# Fitting a minibinder to a Salmonella sugar kinase

A site that combines an exposed β-strand with neighboring helices poses two chemical problems at once. A binder must satisfy the strand's backbone hydrogen bonds while fitting side chains against an uneven, partly greasy surface. Here the target is a sugar kinase from *Salmonella enterica*, and the binder has 85 residues.

Target sequence: MPYARRLAFVKENGGTISFDPNIRKEMLKIREMSQAFEYILDYTDFFLPSDGELDYFGLSKSRDEEKIVARLHKRGIAHVIIKRGARGASYYSKDEQHHVAGYPVKVVDPTGAGDCFGATFVSLFLAGYSVPDALAHANAAGSLAISARGPMEGTSTLAQIKELMRQQN

Starting binder: MNNLEPFSKEKQEELRKKQEELKQKMKDKGIELNFSIFIFWPGGKLIFHFDGKKGEVEVPPDVEGKDEIFEVSEFLLDLFIDFLN

Modelled complex:
């Protein structure tokens, strides 16, 4: 009840909400956690699930990714980014679809890779980068994060991201 | 917790208490949370990151709207605390 205005206030003041779930099966057993996530989804601008998590958000029992994405758009989520690990990532909005391949990197510590991906994509998108460019940079940033130790050690500069992209081409 | 420095000492302590309450409720129910919420404001961002064992809030120094960011931080913690009983 008192929660309805807090996230609305963020959006009314020019804020952008990005939600990167990391659902485990045990969270589906806790009804109250599902309700909290459903509330957050109602205010989400950027939703960044892994492709193994789409089934868990209760929108459809269908494994048809395009149908699930369409339901997320009808819910008001304008930007859906599906993280595919080594297979890269896919972006969906009502107007655009873009896909990038993964980067072959040595895995050292996967902690924080999703956070690096999400923070990079949304930051560059809001800075005016095209979706293909923001997606490619975010994919490289996530790849650099898993090749480093610890979540904060994996934070990459734009120069490091561009170098990885150059080496793979 | 280390990323609460933009808030006053009183506000930091309030958020730390809520973070510990949430951590204890998760432990009592045998769950681990792993999710991130990013909120981007003009002049900064807010990160809520739960890694299954602790929740962390990261706020850039000198961020605009510190009172609003505190209220959103408090709200997100209260949301999960209330839904866990």

Structures and binding outcomes alike are computed, with nothing measured. The binder's first strand pairs with target T16, S18 and D20, while its second helix lies against the target's helices. Each candidate mutates the running best, initially the starting binder, at several positions, so its outcome belongs to the whole set.

## I39S/K45L/F83K

Looking at I39S/K45L/F83K, the predicted binding verdict is unfavorable. Binder I39 rests against target V10, and F83 against target E32, Q35 and A36, while K45 has no steady partner. The candidate cannot be placed reliably, perhaps because serine and lysine make both contact sites more polar.

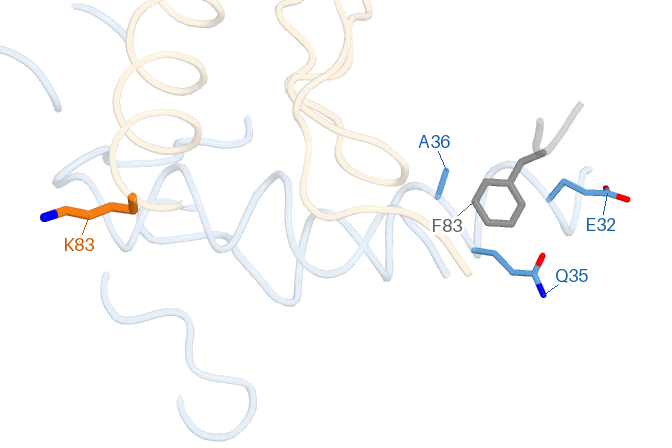
F83K near target E32, Q35 and A36, overlaid on the earlier pose, with the old side chain gray, the new one orange and target residues blue. Dashes in these pictures mark polar contacts in a single prediction; the text goes by what most predictions agree on, which may be fewer bonds.

## E32F/D78K/L79A

Bottom line on E32F/D78K/L79A: poorer predicted binding. Binder E32 and D78 only graze the target, whereas L79 meets target A36 and I40. Alanine plausibly leaves that hydrophobic patch uncovered, although no dependable pose emerges to show it.

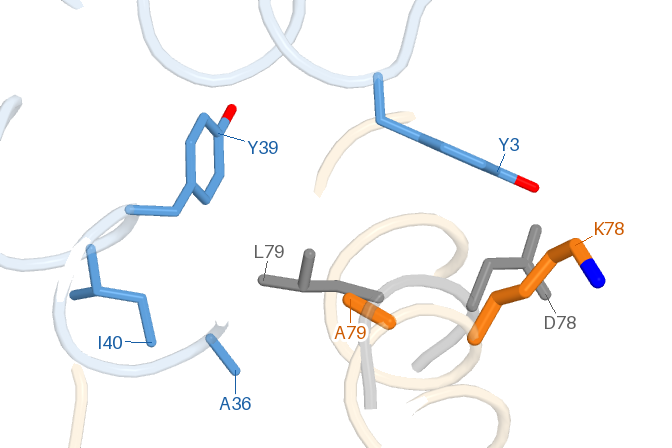
L79A and D78K with target Y3, A36, Y39 and I40.

## E71R/F75A/L84K

The E71R/F75A/L84K variant, set against the running best, is predicted to bind more weakly, and its placement is uncertain. Binder F75 spans target Y3, R6, L7 and Y39, a reach alanine lacks. L84K puts a charge where leucine meets target M33, and E71R may add repulsion near target R6.

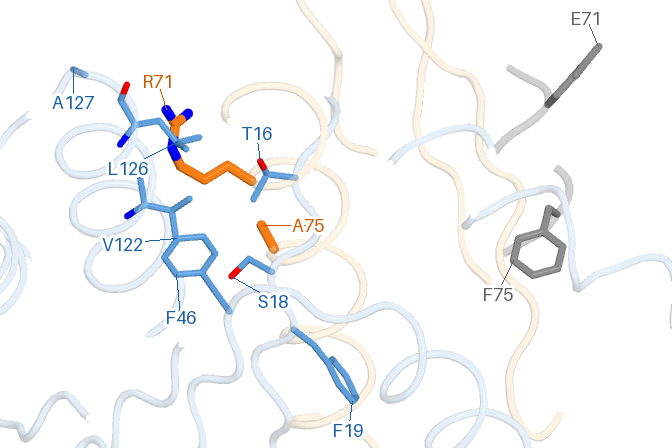
F75A and E71R overlaid on the earlier pose, with target residues including T16, F19 and V122.

## N34W/E68Y/N85R

Expected effect on affinity, N34W/E68Y/N85R: detrimental. Binder N34 shares a backbone hydrogen bond with target N22, E68 lies against target F9, and N85 has no steady contact. The new aromatic rings may crowd their sites, but without a settled pose the cause stays open.

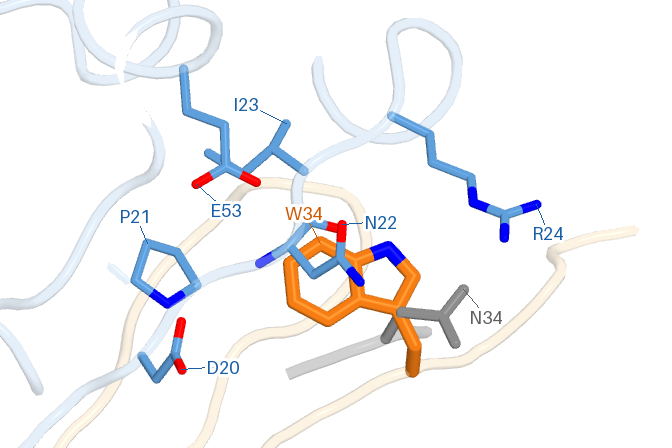
N34W overlaid on the earlier pose, near target D20, P21 and N22.

## K45R/V72I/F83A

The predicted outcome of K45R/V72I/F83A is a large gain in binding. Binder A83 sits against target E32 and M33, giving up the phenyl ring's contacts with Q35 and A36. The slightly larger I72 rests on target V10, which valine only brushes, and R45 just reaches target A119 and S123. Less bulk at 83 may let the helix seat better. All three mutations enter the running best.

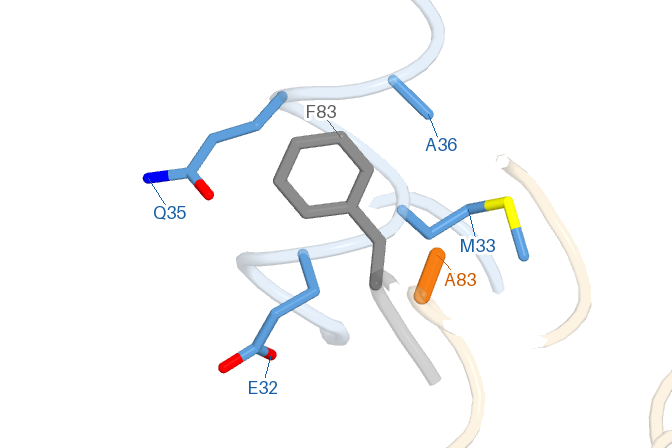
F83A with target E32, M33, Q35 and A36.

## F35P/W41R/L79F

Looking at F35P/W41R/L79F, the computed verdict is strongly unfavorable, with no reliable pose. Binder F35 covers target F19, P21 and F37, and W41 covers target F9, V10 and N13. Both rings disappear, and proline may distort the approach to the paired strand. L79F also adds bulk near target A36.

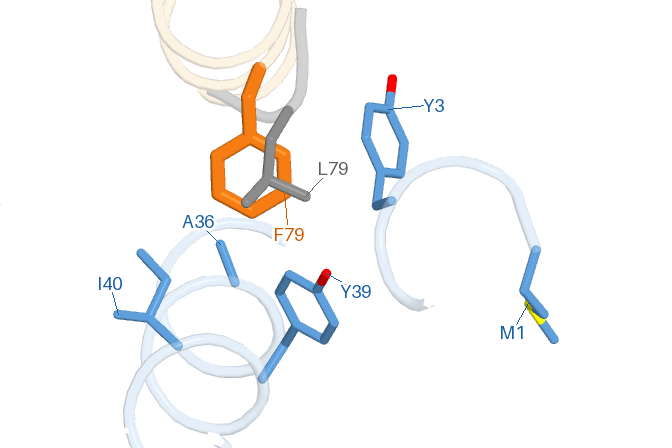
L79F with target M1, Y3, A36, Y39 and I40.

## I31M/W41H/F80I

Bottom line on I31M/W41H/F80I: weaker binding is expected. Binder H41 loses tryptophan's contacts with target F9 and V10. I80 keeps target M33 but no longer reaches A36, F37 or I40. The lost hydrophobic coverage apparently outweighs M31's contacts with target M27 and I30, and a new salt bridge from binder E32 to target R24.

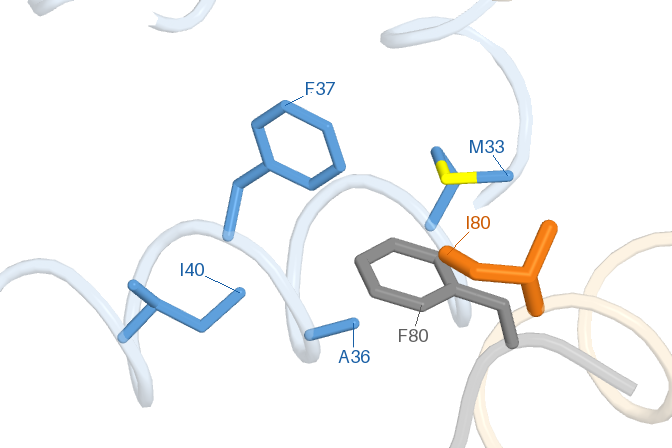
F80I with target M33, A36, F37 and I40.

## F38M/F75K/F80M

The F38M/F75K/F80M variant is modelled as a much weaker binder than the running best and finds no convincing position. Binder F38 lies against target D115 and A119, while F75 and F80 cover the target's helices. Flexible chains, one of them charged, probably substitute poorly for these flat rings.

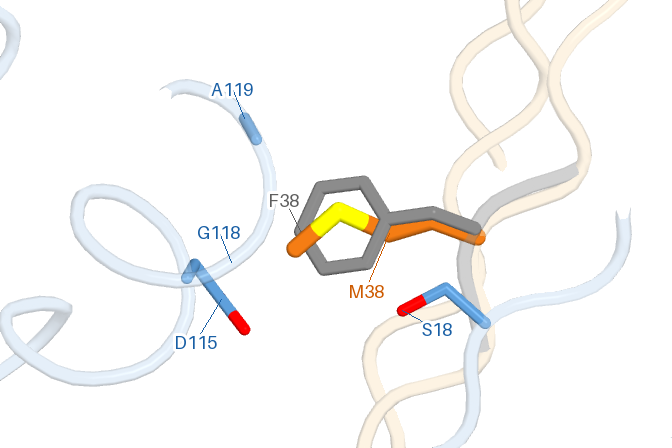
F38M with target S18, D115, G118 and A119.

## R16L/I47V/L79F

Predicted effect on affinity, R16L/I47V/L79F: detrimental. Binder positions 16 and 47 have no steady target contact before or after. F79 keeps target A36 and Y39 but trades M1 and I40 for Y3. This suggests that the ring fits less well than leucine, though the other mutations could affect the binder's fold.

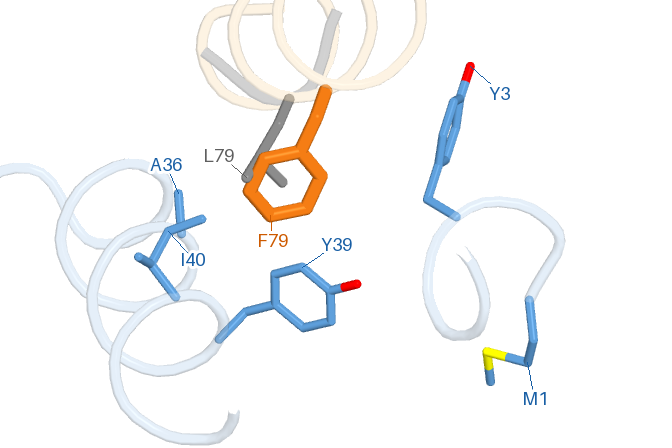
L79F beside target Y3, A36, Y39 and I40.

## F40Y/L46P/H49Y

The computed outcome of F40Y/L46P/H49Y is a large gain in binding. Binder Y49 preserves histidine's hydrogen bond to target D115 and also meets L158, I161 and M165, a mixed site suited to a ring with a polar tip. P46 touches target L164 and M165, where leucine has no steady contact. Y40 retains its strand pairing and adds side-chain contact with target T16.

Nearby, binder F38 reaches target I161 and the G44 backbone bonds to target S123, although I72 leaves target V10. Wider coverage of the target's C-terminal helix is a likely reason for the gain. These mutations join the running best.

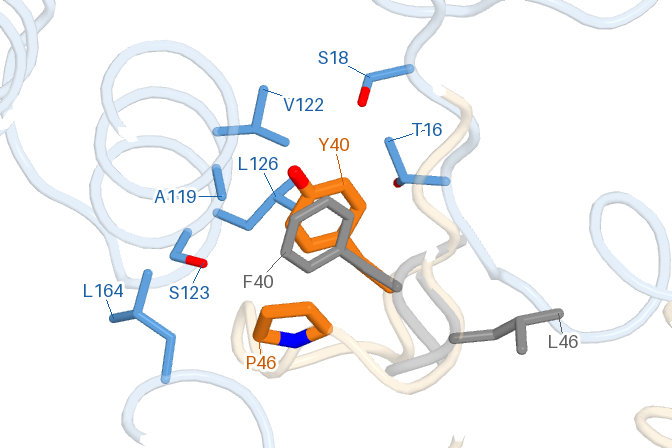
F40Y and L46P with target T16, V122, S123, L126 and L164.

## E68I/F75I/A83F

Looking at E68I/F75I/A83F, the predicted verdict is strongly unfavorable, and the pose is unresolved. Isoleucine replaces both binder E68, beside target F9, and the F75 ring, against target Y3, R6 and Y39. Bulk also returns at 83. Hydrophobicity alone may be insufficient when shape changes.

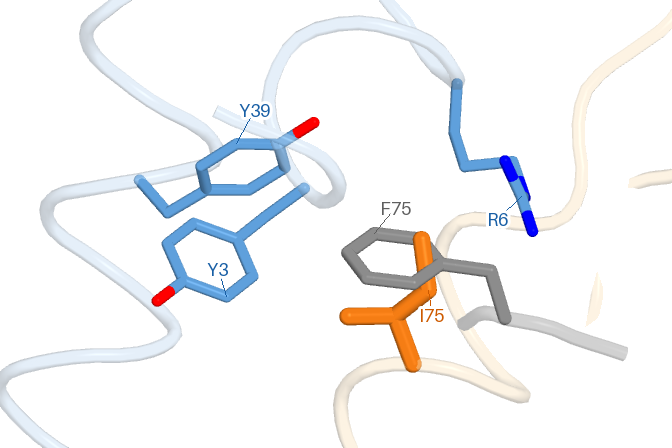
F75I overlaid on the earlier pose, with target Y3, R6 and Y39.

## F38W/Y40V/L79A

Bottom line on F38W/Y40V/L79A: poorer modelled binding. Strand pairing survives, but binder W38 shifts from target D115 and A119 toward L48, G118 and V122. V40 gains target M165 while losing side-chain contact with T16, V122 and S123, and A79 scarcely reaches target A36. Binder G44 and R45 also lose hydrogen bonds, suggesting that the resized side chains unsettle the adjoining loop.

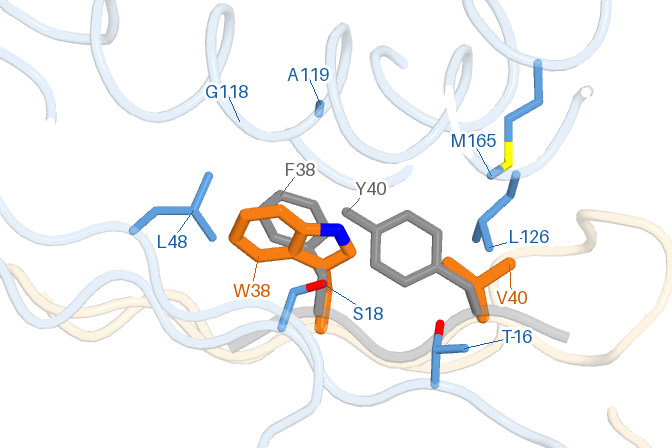
F38W and Y40V with target T16, L48, G118, L126 and M165.

## P42L/R45K/A83F

The P42L/R45K/A83F variant is predicted to bind far more weakly than the running best. Binder R45 hydrogen-bonds to the backbone of target M165 and Q167, whereas lysine, lacking the branched guanidinium group, finds no steady partner. L42 only skims target G14, and F83 exchanges target E32 and M33 for Q35 and A36. A looser loop and a crowded helix could both contribute.

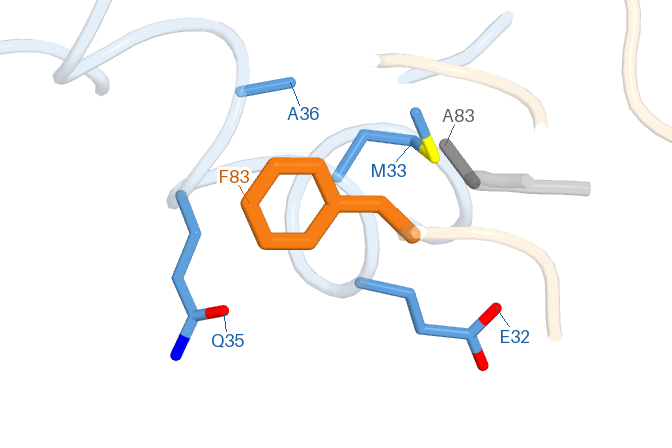
A83F with target E32, M33, Q35 and A36.

## N34K/Y49H/F80Y

Expected effect on affinity, N34K/Y49H/F80Y: strongly detrimental, with no trustworthy pose. Histidine probably cannot match binder Y49's reach across target L158, I161 and M165. F80Y brings a hydroxyl toward nonpolar target M33 and F37, and N34K introduces a charge beside target N22.

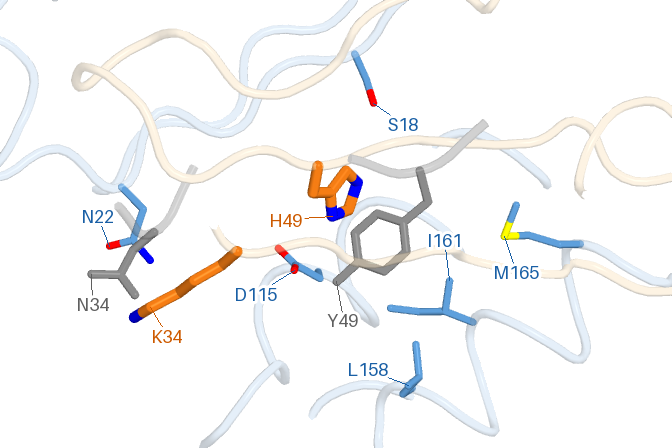
Y49H and N34K overlaid on the earlier pose, with target N22, D115, L158, I161 and M165.

## F38M/P46I/E71D

The predicted outcome of F38M/P46I/E71D is a large loss of binding. Binder M38 stays paired with target S18 but loses I161, I46 leaves target L164 and M165, and D71 loses a marginal contact with target R6. Binder G44 releases target S123, and R45 switches its hydrogen bond from target M165 to S123. Proline's rigidity may be what holds this loop in place.

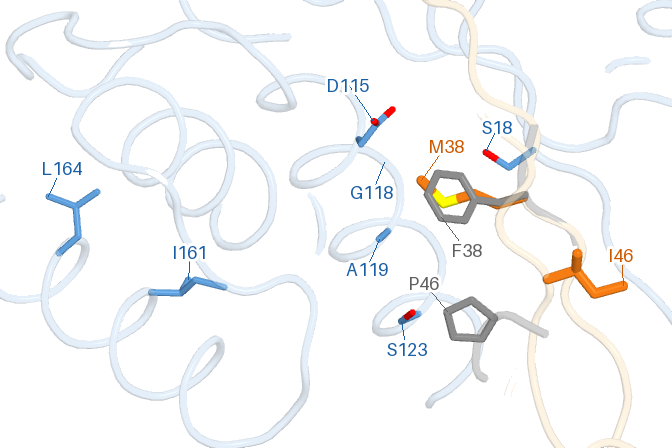
F38M and P46I with target S18, D115, A119, I161 and L164.

## N34D/F35M/F38L

Looking at N34D/F35M/F38L, the computed verdict is neutral. Binder D34 keeps the backbone bond to target N22, and M35 covers the same residues as phenylalanine. L38 gives up target D115 and A119 but retains S18 pairing and I161. Rings therefore seem dispensable at 35 and 38 in this combination. The running best is unchanged.

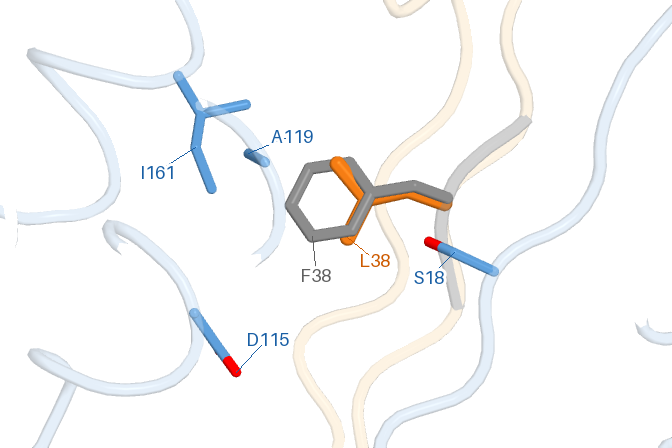
F38L with target S18, D115, A119 and I161.

## The resulting design

The best design carries F40Y/K45R/L46P/H49Y/V72I/F83A. It has a confidently modelled interface and is predicted to bind far better than the start.

Final binder: MNNLEPFSKEKQEELRKKQEELKQKMKDKGIELNFSIFIYWPGGRPIFYFDGKKGEVEVPPDVEGKDEIFEISEFLLDLFIDALN

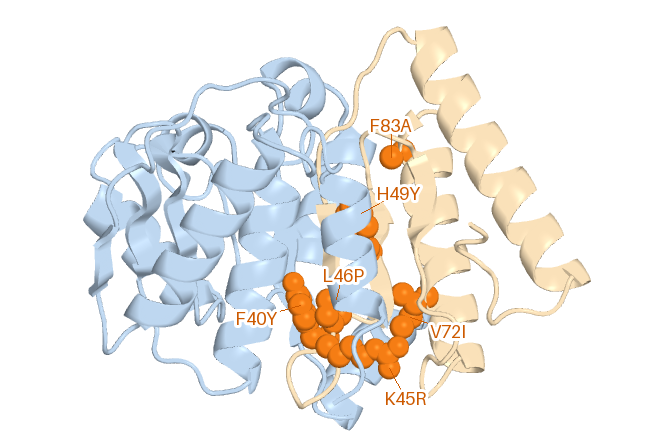
The final complex, with the target pale blue, the binder pale orange and side chains that differ from the start as orange spheres.

## What the target wants

The predictions favor a binder strand that pairs with target T16, S18 and D20 and carries hydrophobic side chains: I37, I39, phenylalanine or leucine at 38, and tyrosine at 40. Flanking it, binder 35 accepts phenylalanine or methionine, and W41 covers target F9 and V10. Toward the target's C-terminus, they favor R45 for backbone hydrogen bonds, P46 against L164 and M165, and Y49 between D115 and the hydrophobic helix face.

On the binder's second helix, the preferred pattern is phenylalanine at 75 and 80, leucine at 79 and 84, and alanine at 83. The predictions discourage replacing the rings at 41, 75 or 80, resizing 79, restoring bulk at 83, and putting charge on hydrophobic patches. Because mutations come in groups, each single-position preference remains an inference.